# Reading the interface of a minibinder for GroES

Target, the co-chaperonin GroES: MNYSMTFISPLVAEKFNQELPGCPTENRVLILSPKEVNQTKSGLIIPEQVKEGVPRKGVVVKSGEITEEYKTYRELVAVGRIVTYGLYAGKELEFETDKLSPALKQLLEKNVLTVLSMNEVVYSEPNN

Starting binder, 72 residues: SSEAEEQAELNAQIEARVKAMYNEQELPAAVVKKEVEKMEFSEAQQDMRKRLLKFLGMIDEIEKEVLAKRNQ

The predicted pose of the binder on its target:
């Protein structure tokens, strides 16, 4: 059963942090965000050009090592924070899911994991 | 179909209420699950109710496990 709702609280983000293997490289973050919908209810396909200026939001699940140059990001990209970034920023990653708990597997059916450089994050806000 | 669109709108209204409780009111998943259990669902919505409660139960379990680990 999959709903389009995203329940990515700081506690859920912490669970992803615990179960996902590996870590982003220096000054990068791993973000969980909803998958994009390319059609309206009427079936009209939304062109990429219309989506160009729409930022995305997601929840930080992992942060890589933060160098001195990026020290101001430390609190902004902590696990659980809600961050905003450009629609085409970063790269989507696929993880082996067979060892993940069932709830996390289910969340990944409607959400994607994306790795970004921290300087591609344009806004950060608390979560819960 | 017009029936399918009408049912989708009714389901979306329930999903929006649940999101508001969890995200805007910042209620724990256990609390949201209990509120959903009190809500009235039509016969056509029973499958949605079942799936929603199962999902909230999974989120509740995650929240409890993380909080328990913090207290060790």
């Amino acid at each position: 059963m999959n709903y389009s709702m995203t329940f990515i609280s700081p506690l859920v983000a912490e669970k992803f942090n615990q179960e996902l293997p590996g870590c982003p490289t220096e000054n990068r973050v791993l973000i969980l965000s909803p998958k994009e919908v390319n059609q309206t209810k009427s079936g009209l396909i939304i062109p990429e050009q219309v989506k160009e200026g729409v930022p995305r939001k997601g929840v930080v699940v992992k942060s890589g090592e933060i160098t001195e140059e990026y020290k101001t990001y430390r609190e902004l990209v902590a696990v659980g924070r809600i961050v905003t970034y450009g629609l085409y920023a970063g790269k989507e990653l696929e993880f082996e899911t067979d060892k993940l708990s069932p709830a996390l597997k289910q969340l990944l059916e409607k959400n994607v994991l994306t790795v970004l450089s921290m300087n591609e994050v344009v806004y950060s806000e608390p979560n819960n | 179909s017009s029936e399918a669109e009408e049912q989708a709108e009714l389901n979306a209204q329930i999903e929006a209420r649940v999101k508001a409780m969890y995200n805007e009111q910042e209620l724990p998943a256990a609390v949201v699950k209990k509120e959903v259990e009190k809500m009235e669902f039509s016969e056509a919505q029973q499958d949605m109710r079942k799936r929603l409660l199962k999902f909230l139960g999974m989120i509740d379990e995650i929240e409890k496990e993380v909080l328990a680990k913090r207290n060790q």

The site on the target was mostly helical. Its hydrophobic surface included Y3, F7, L11, V12, A103 and L107, with polar S9, E14, K15 and N128 alongside. The starting binder covered it mainly with helix 3, helped by helix 1 and a loop residue.

All structures and outcomes here are computational predictions, untested by experiment. Each round mutated the best design so far, called the baseline, and was compared with it. Mutations always refer to the binder.

## 1. Y22L/M48L

Y22L/M48L made predicted binding much weaker and was not kept. In binder helix 1, Y22 had packed against target F7 and S9 and hydrogen-bonded to S9, whereas M48 in helix 3 had no lasting target contact. Leucine has neither the ring nor the hydroxyl of tyrosine, so Y22L was the likelier cause, although the variant could not be placed reliably.

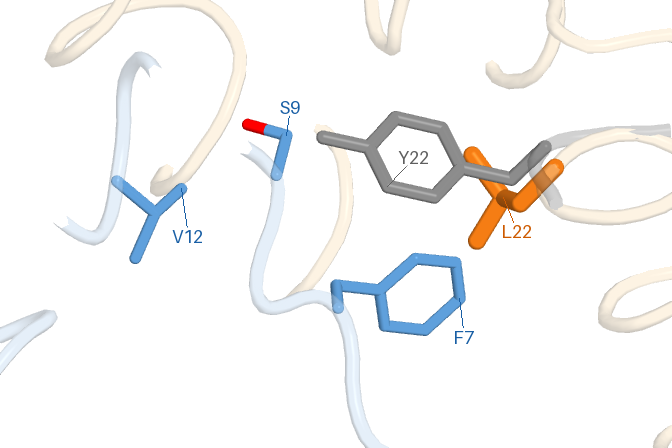
Y22L laid onto the baseline pose near target F7, S9 and V12, with the old side chain gray, the new one orange and target residues blue. In every panel, a dashed line is a polar contact in that particular model; the discussion ignores those that don't recur across predictions.

## 2. L67I/K69Y

With L67I/K69Y, predicted binding was weaker, and the baseline stood. Near the end of helix 3, binder L67 had rested on target L11, while K69 only grazed target Q18. Isoleucine branches closer to the backbone and may have fitted L11 less well, but the new contacts were uncertain and the tyrosine could also have mattered.

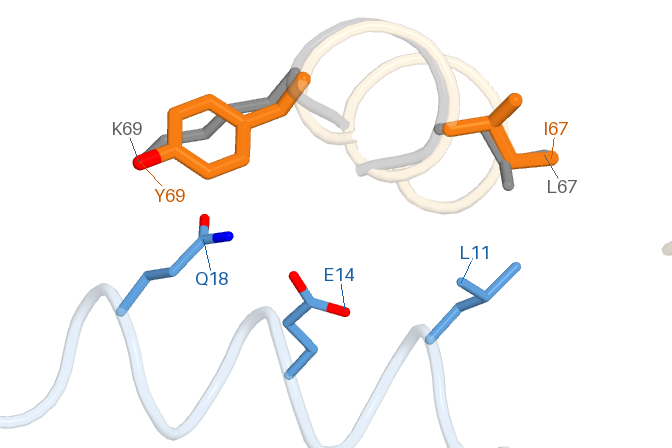
L67I/K69Y laid onto the baseline pose beside target L11, E14 and Q18.

## 3. E26Q/F55S

E26Q/F55S gave far weaker predicted binding and was dropped. Binder F55, in helix 3, had reached target F7, Q106 and L107, linking distant stretches of the target sequence; loop residue E26 had leaned on target N128. No dependable pose emerged. A small, polar serine would plausibly leave the surface under the phenyl ring uncovered, a more drastic change than neutralizing E26.

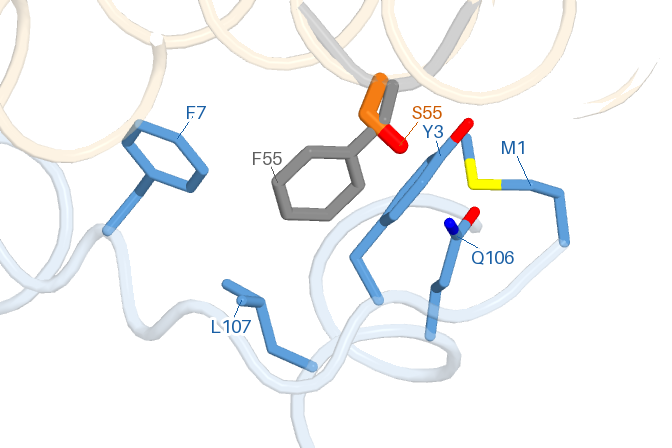
F55S laid onto the baseline pose among target Y3, F7, Q106 and L107.

## 4. Y22L/E40P

Predicted binding was much weaker for Y22L/E40P, leaving the baseline unchanged. Binder E40 lay in a loop without a steady target partner, though proline could have constrained that loop. The variant's placement was unresolved, but a second loss with Y22L added weight to the tyrosine's contacts with target F7 and S9.

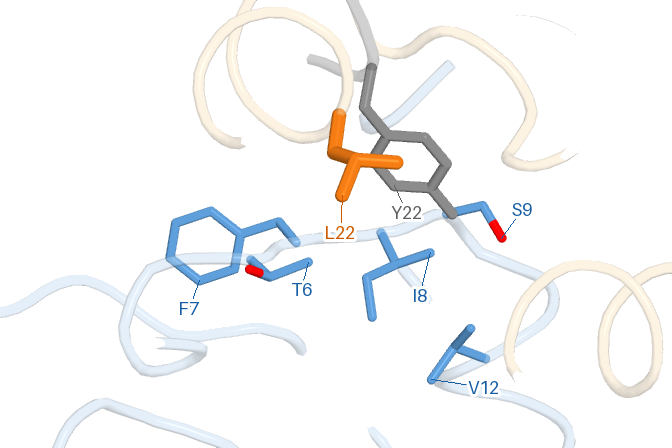
Y22L beside target T6, F7, I8, S9 and V12.

## 5. N23L/F55W

N23L/F55W was predicted to bind far more weakly and was set aside. Binder N23, in helix 1, had only brushed target T6 and N128. Tryptophan kept position 55 aromatic, but its larger ring may not have fitted between target F7, Q106 and L107. Without a trustworthy pose, crowding remained an inference.

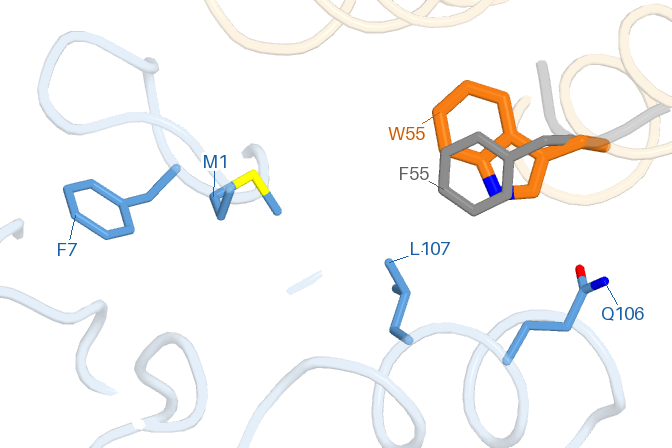
F55W with target M1, F7, Q106 and L107.

## 6. F55I/I59F

The pair F55I/I59F weakened predicted binding and was not retained. It swapped side chains one turn apart on binder helix 3, where F55 had met target F7, Q106 and L107 and I59 had met target V12. The new arrangement was uncertain. Since composition was unchanged, the result suggested that the placement of each shape mattered beyond overall hydrophobicity.

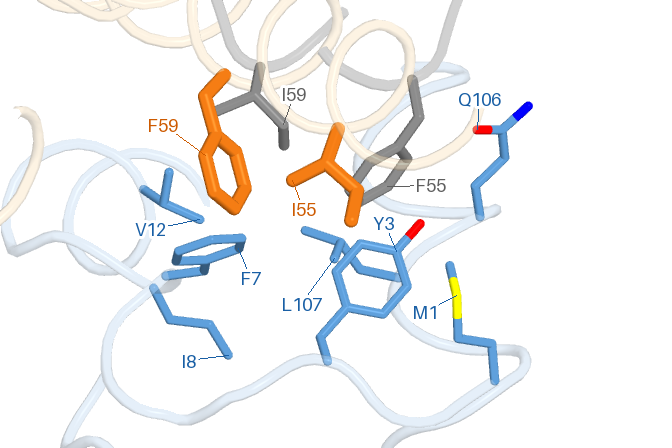
F55I/I59F among target F7, V12, Q106 and L107.

## 7. L56T/E63F

After L56T/E63F, predicted binding was much weaker, so the baseline held. On helix 3, binder L56 had touched target F7, and E63 had lain against target L11. Threonine is more polar than leucine and less suited to helices, while phenylalanine replaced a flexible acid with a bulky ring. Either could have hurt, and no reliable structure distinguished them.

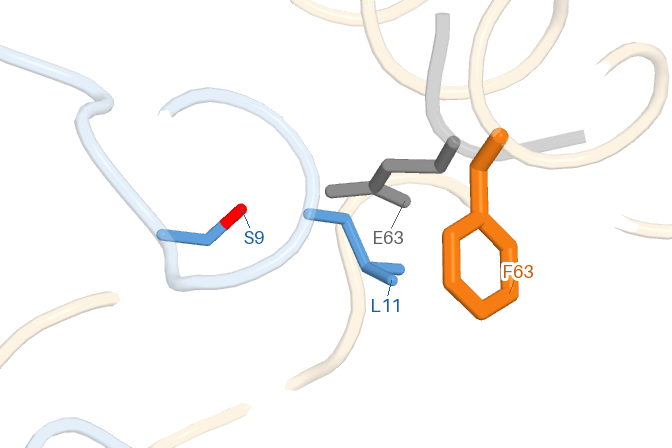
E63F laid onto the baseline pose next to target S9 and L11.

## 8. Y22L/L67K

Y22L/L67K led to far weaker predicted binding and was discarded. The binder again gave up the tyrosine that bonded to target S9, and it also put a charge where L67 had covered target L11. Both changes looked chemically unfavorable, but the pose was doubtful and their costs could not be separated.

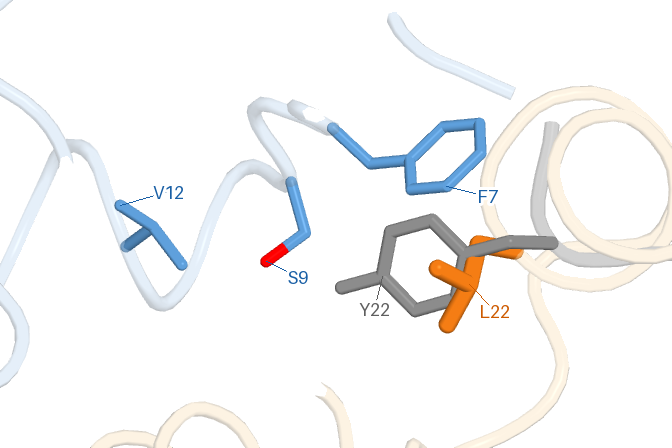
Y22L near target F7, S9 and V12.

## 9. L52M/L67A

For L52M/L67A, predicted binding came out much weaker, and neither mutation was kept. These leucines sat far apart on binder helix 3, L52 against target Y3 and L67 against target L11. The variant had no clear placement, but alanine was probably too short to reach L11, and flexible methionine may have held Y3 less firmly.

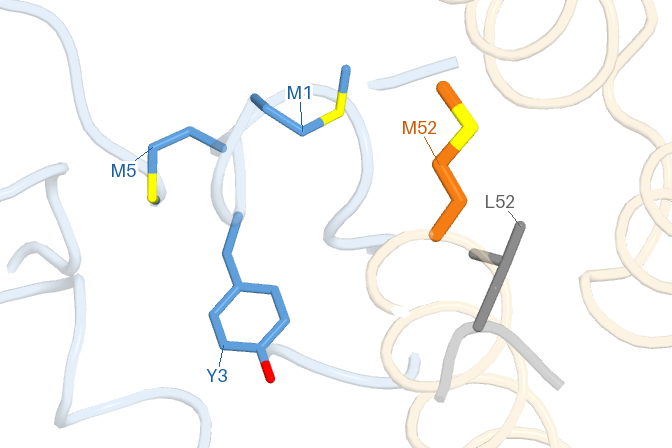
L52M beside target M1, Y3 and M5.

## 10. E26D/M58F

E26D/M58F produced weaker predicted binding and went no further. Aspartate shortened the binder loop side chain that had touched target N128, and phenylalanine put a rigid ring where M58, in helix 3, had met target A103. The ring may have been awkward there, though the complex was too uncertain to show it.

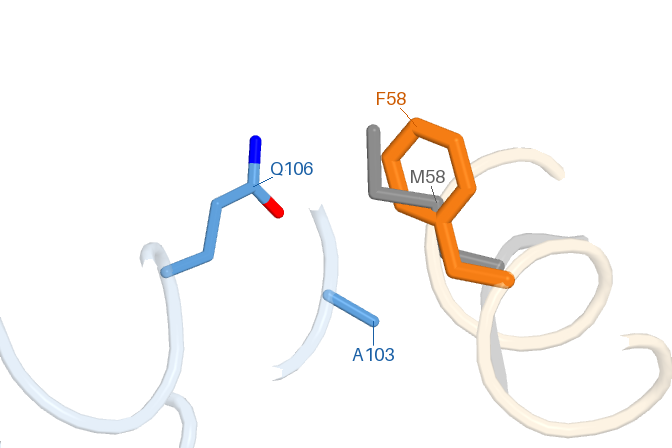
M58F facing target A103 and Q106.

## 11. Y22H/L52F

Predicted binding weakened with Y22H/L52F, and the baseline remained. Histidine kept a ring at binder position 22 but lacks tyrosine's reach, so it may have missed the bond to target S9. Phenylalanine at 52 offered target Y3 an aromatic partner, yet no convincing pose showed such a pairing.

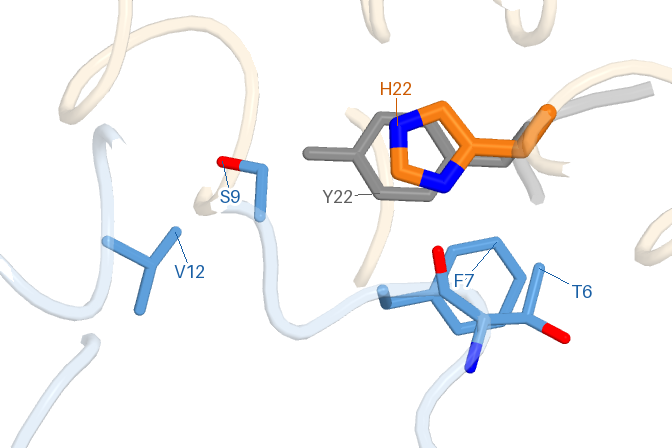
Y22H with target T6, F7, S9 and V12.

## 12. R51M/I59W

R51M/I59W left predicted binding far weaker and was rejected. In binder helix 3, R51 had made no persistent target contact, while I59 had sat on target V12. The new contacts could not be established, but the simplest reading was that tryptophan overfilled the space occupied by isoleucine.

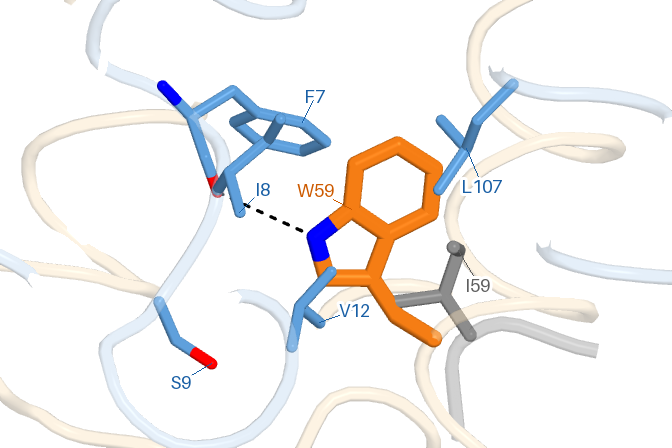
I59W among target F7, I8, S9, V12 and L107.

## 13. N23S/I59M

With N23S/I59M, predicted binding was weaker, so the starting design was still the baseline. Binder N23 had made only glancing contact with target T6 and N128. Although this pose was also unreliable, phenylalanine, tryptophan and now methionine at position 59 had all accompanied losses, suggesting that compact, branched isoleucine suited target V12.

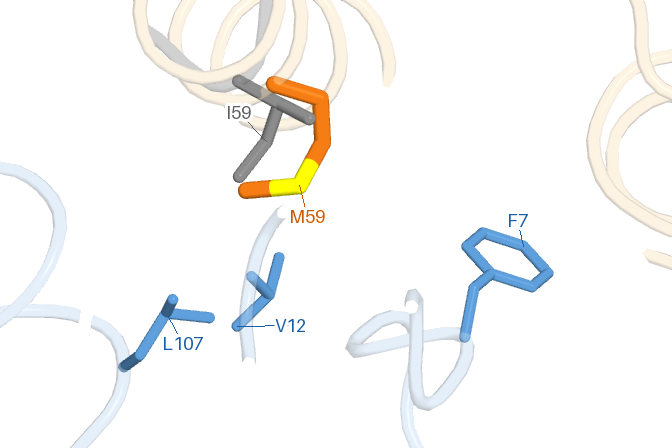
I59M near target F7, V12 and L107.

## 14. M58E/V66I

M58E/V66I made predicted binding stronger and became the baseline. In helix 3, binder I66 met the same target residues as valine had, L11, E14 and K15, and its extra carbon may have filled that space better. M58 had packed against target A103, whereas E58 only skimmed P102 and A103, perhaps leaving its charge comfortably in water.

The pose also shifted. Binder N23 gained a hydrogen bond to the backbone of target F7, K69 gained one to target Q18, and F55 reached target A103, while I62 left target V12 and A103. The benefit could not be assigned to either mutation alone.

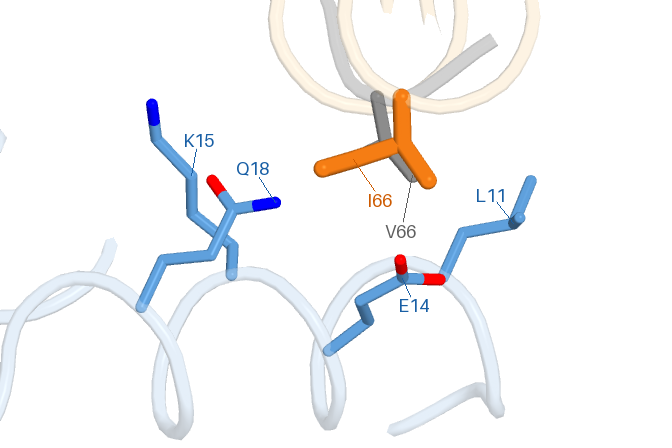
V66I beside target L11, E14, K15 and Q18.

## 15. N23S/E26G

Predicted binding was stronger with N23S/E26G, and both were carried forward. Binder N23 had been hydrogen-bonding to the backbone of target F7 and I8; serine kept the bond to F7. Glycine at 26 gave up most of the loop's contact with target N128.

Elsewhere, binder Y22 gained a hydrogen bond to the backbone of target S9, E63 also bonded to S9, and I62 returned to target V12. Binder V18, K19 and Y22 lost their packing against target F7. A smaller side chain and a more flexible loop may have let the helices settle differently. N23S had also appeared in round 13, which pointed toward I59M as the problem there, although the backgrounds differed.

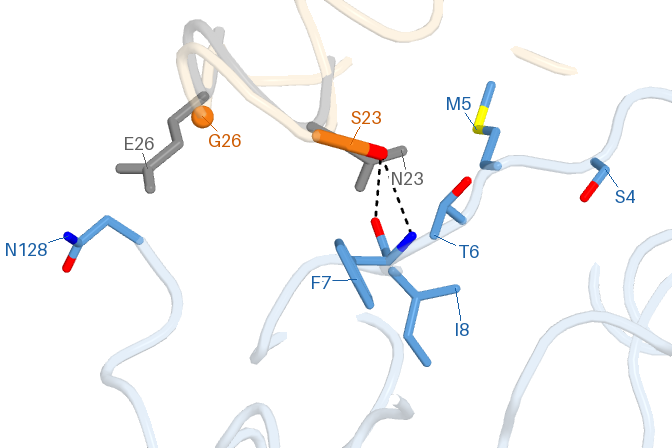
N23S/E26G with target T6, F7, I8 and N128.

## 16. E15F/K19S

E15F/K19S strengthened predicted binding and joined the baseline. Both positions lay in binder helix 1, where E15 had scarcely reached target M1 and Y3, and K19 had just brushed target T6. Now F15 packed against Y3 and S19 hydrogen-bonded to T6. Matching ring with ring, and a short hydroxyl with a small polar residue, plausibly suited this surface better than long, charged side chains did.

Binder V18, Y22 and F55 also regained their packing on target F7. In exchange, Y22 lost contact with target I8 and its bond to the S9 backbone, and S23 lost its bond to the target F7 backbone.

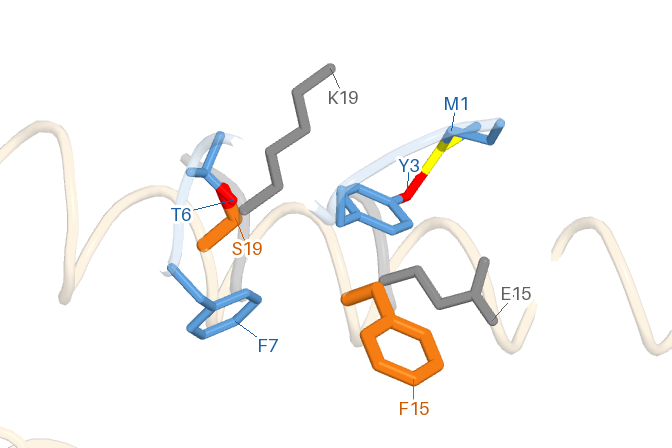
E15F/K19S beside target M1, Y3, T6 and F7.

## 17. F15E/I66V

F15E/I66V made predicted binding much weaker and was not adopted. Both mutations restored starting residues. Binder E15 had no steady contact where F15 had met target Y3, while V66 still touched target L11, E14 and K15. Binder I59 also lost its packing on target A103, and K69 its bond to target Q18. The result supported F15 and I66 as a pair without revealing the share of each.

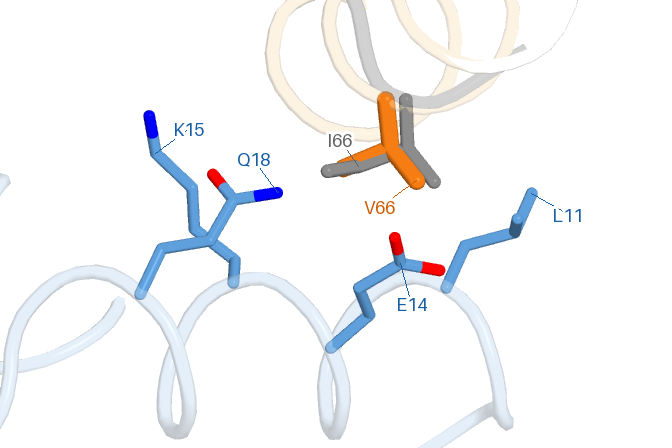
I66V with target L11, E14, K15 and Q18.

## The final design

The best design was that of round 16, carrying E15F/K19S/N23S/E26G/M58E/V66I. Its predicted binding was far stronger than that of the start, and its interface was modelled with confidence.

Final sequence: SSEAEEQAELNAQIFARVSAMYSEQGLPAAVVKKEVEKMEFSEAQQDMRKRLLKFLGEIDEIEKEILAKRNQ

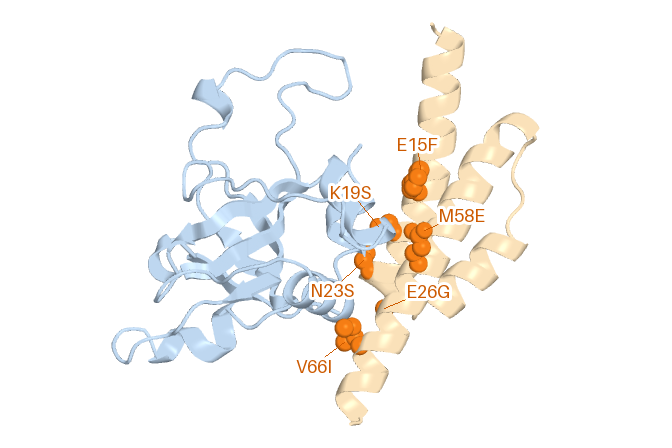
The whole final complex, with the target pale blue, the binder pale orange and side chains that differ from the start as orange spheres.

## What this target wants from a binder

The predictions favored closely fitted hydrophobic side chains along binder helix 3: F55 against target F7, A103, Q106 and L107; I59 against V12 and A103; and I66 and L67 against L11. Polar contacts bordered them, with binder E65 forming a salt bridge to target K15 and binder K69 a hydrogen bond to target Q18. Position 58 accepted glutamate.

On helix 1, they favored phenylalanine at 15 for target Y3, valine at 18 for target F7, and tyrosine at 22 to both cover F7 and bond to target S9. Small residues suited the neighboring positions, with serines at 19 and 23 beside target T6 and glycine in the loop at 26. Binder E9 added a salt bridge to target K41.

The predictions argued against replacing Y22, changing the size or shape of F55 or I59, substituting the leucines at 52 and 67, or giving up F15 and I66 together. Because every round changed two residues, these preferences are inferences, best supported where a position gave the same direction of change with different partner mutations.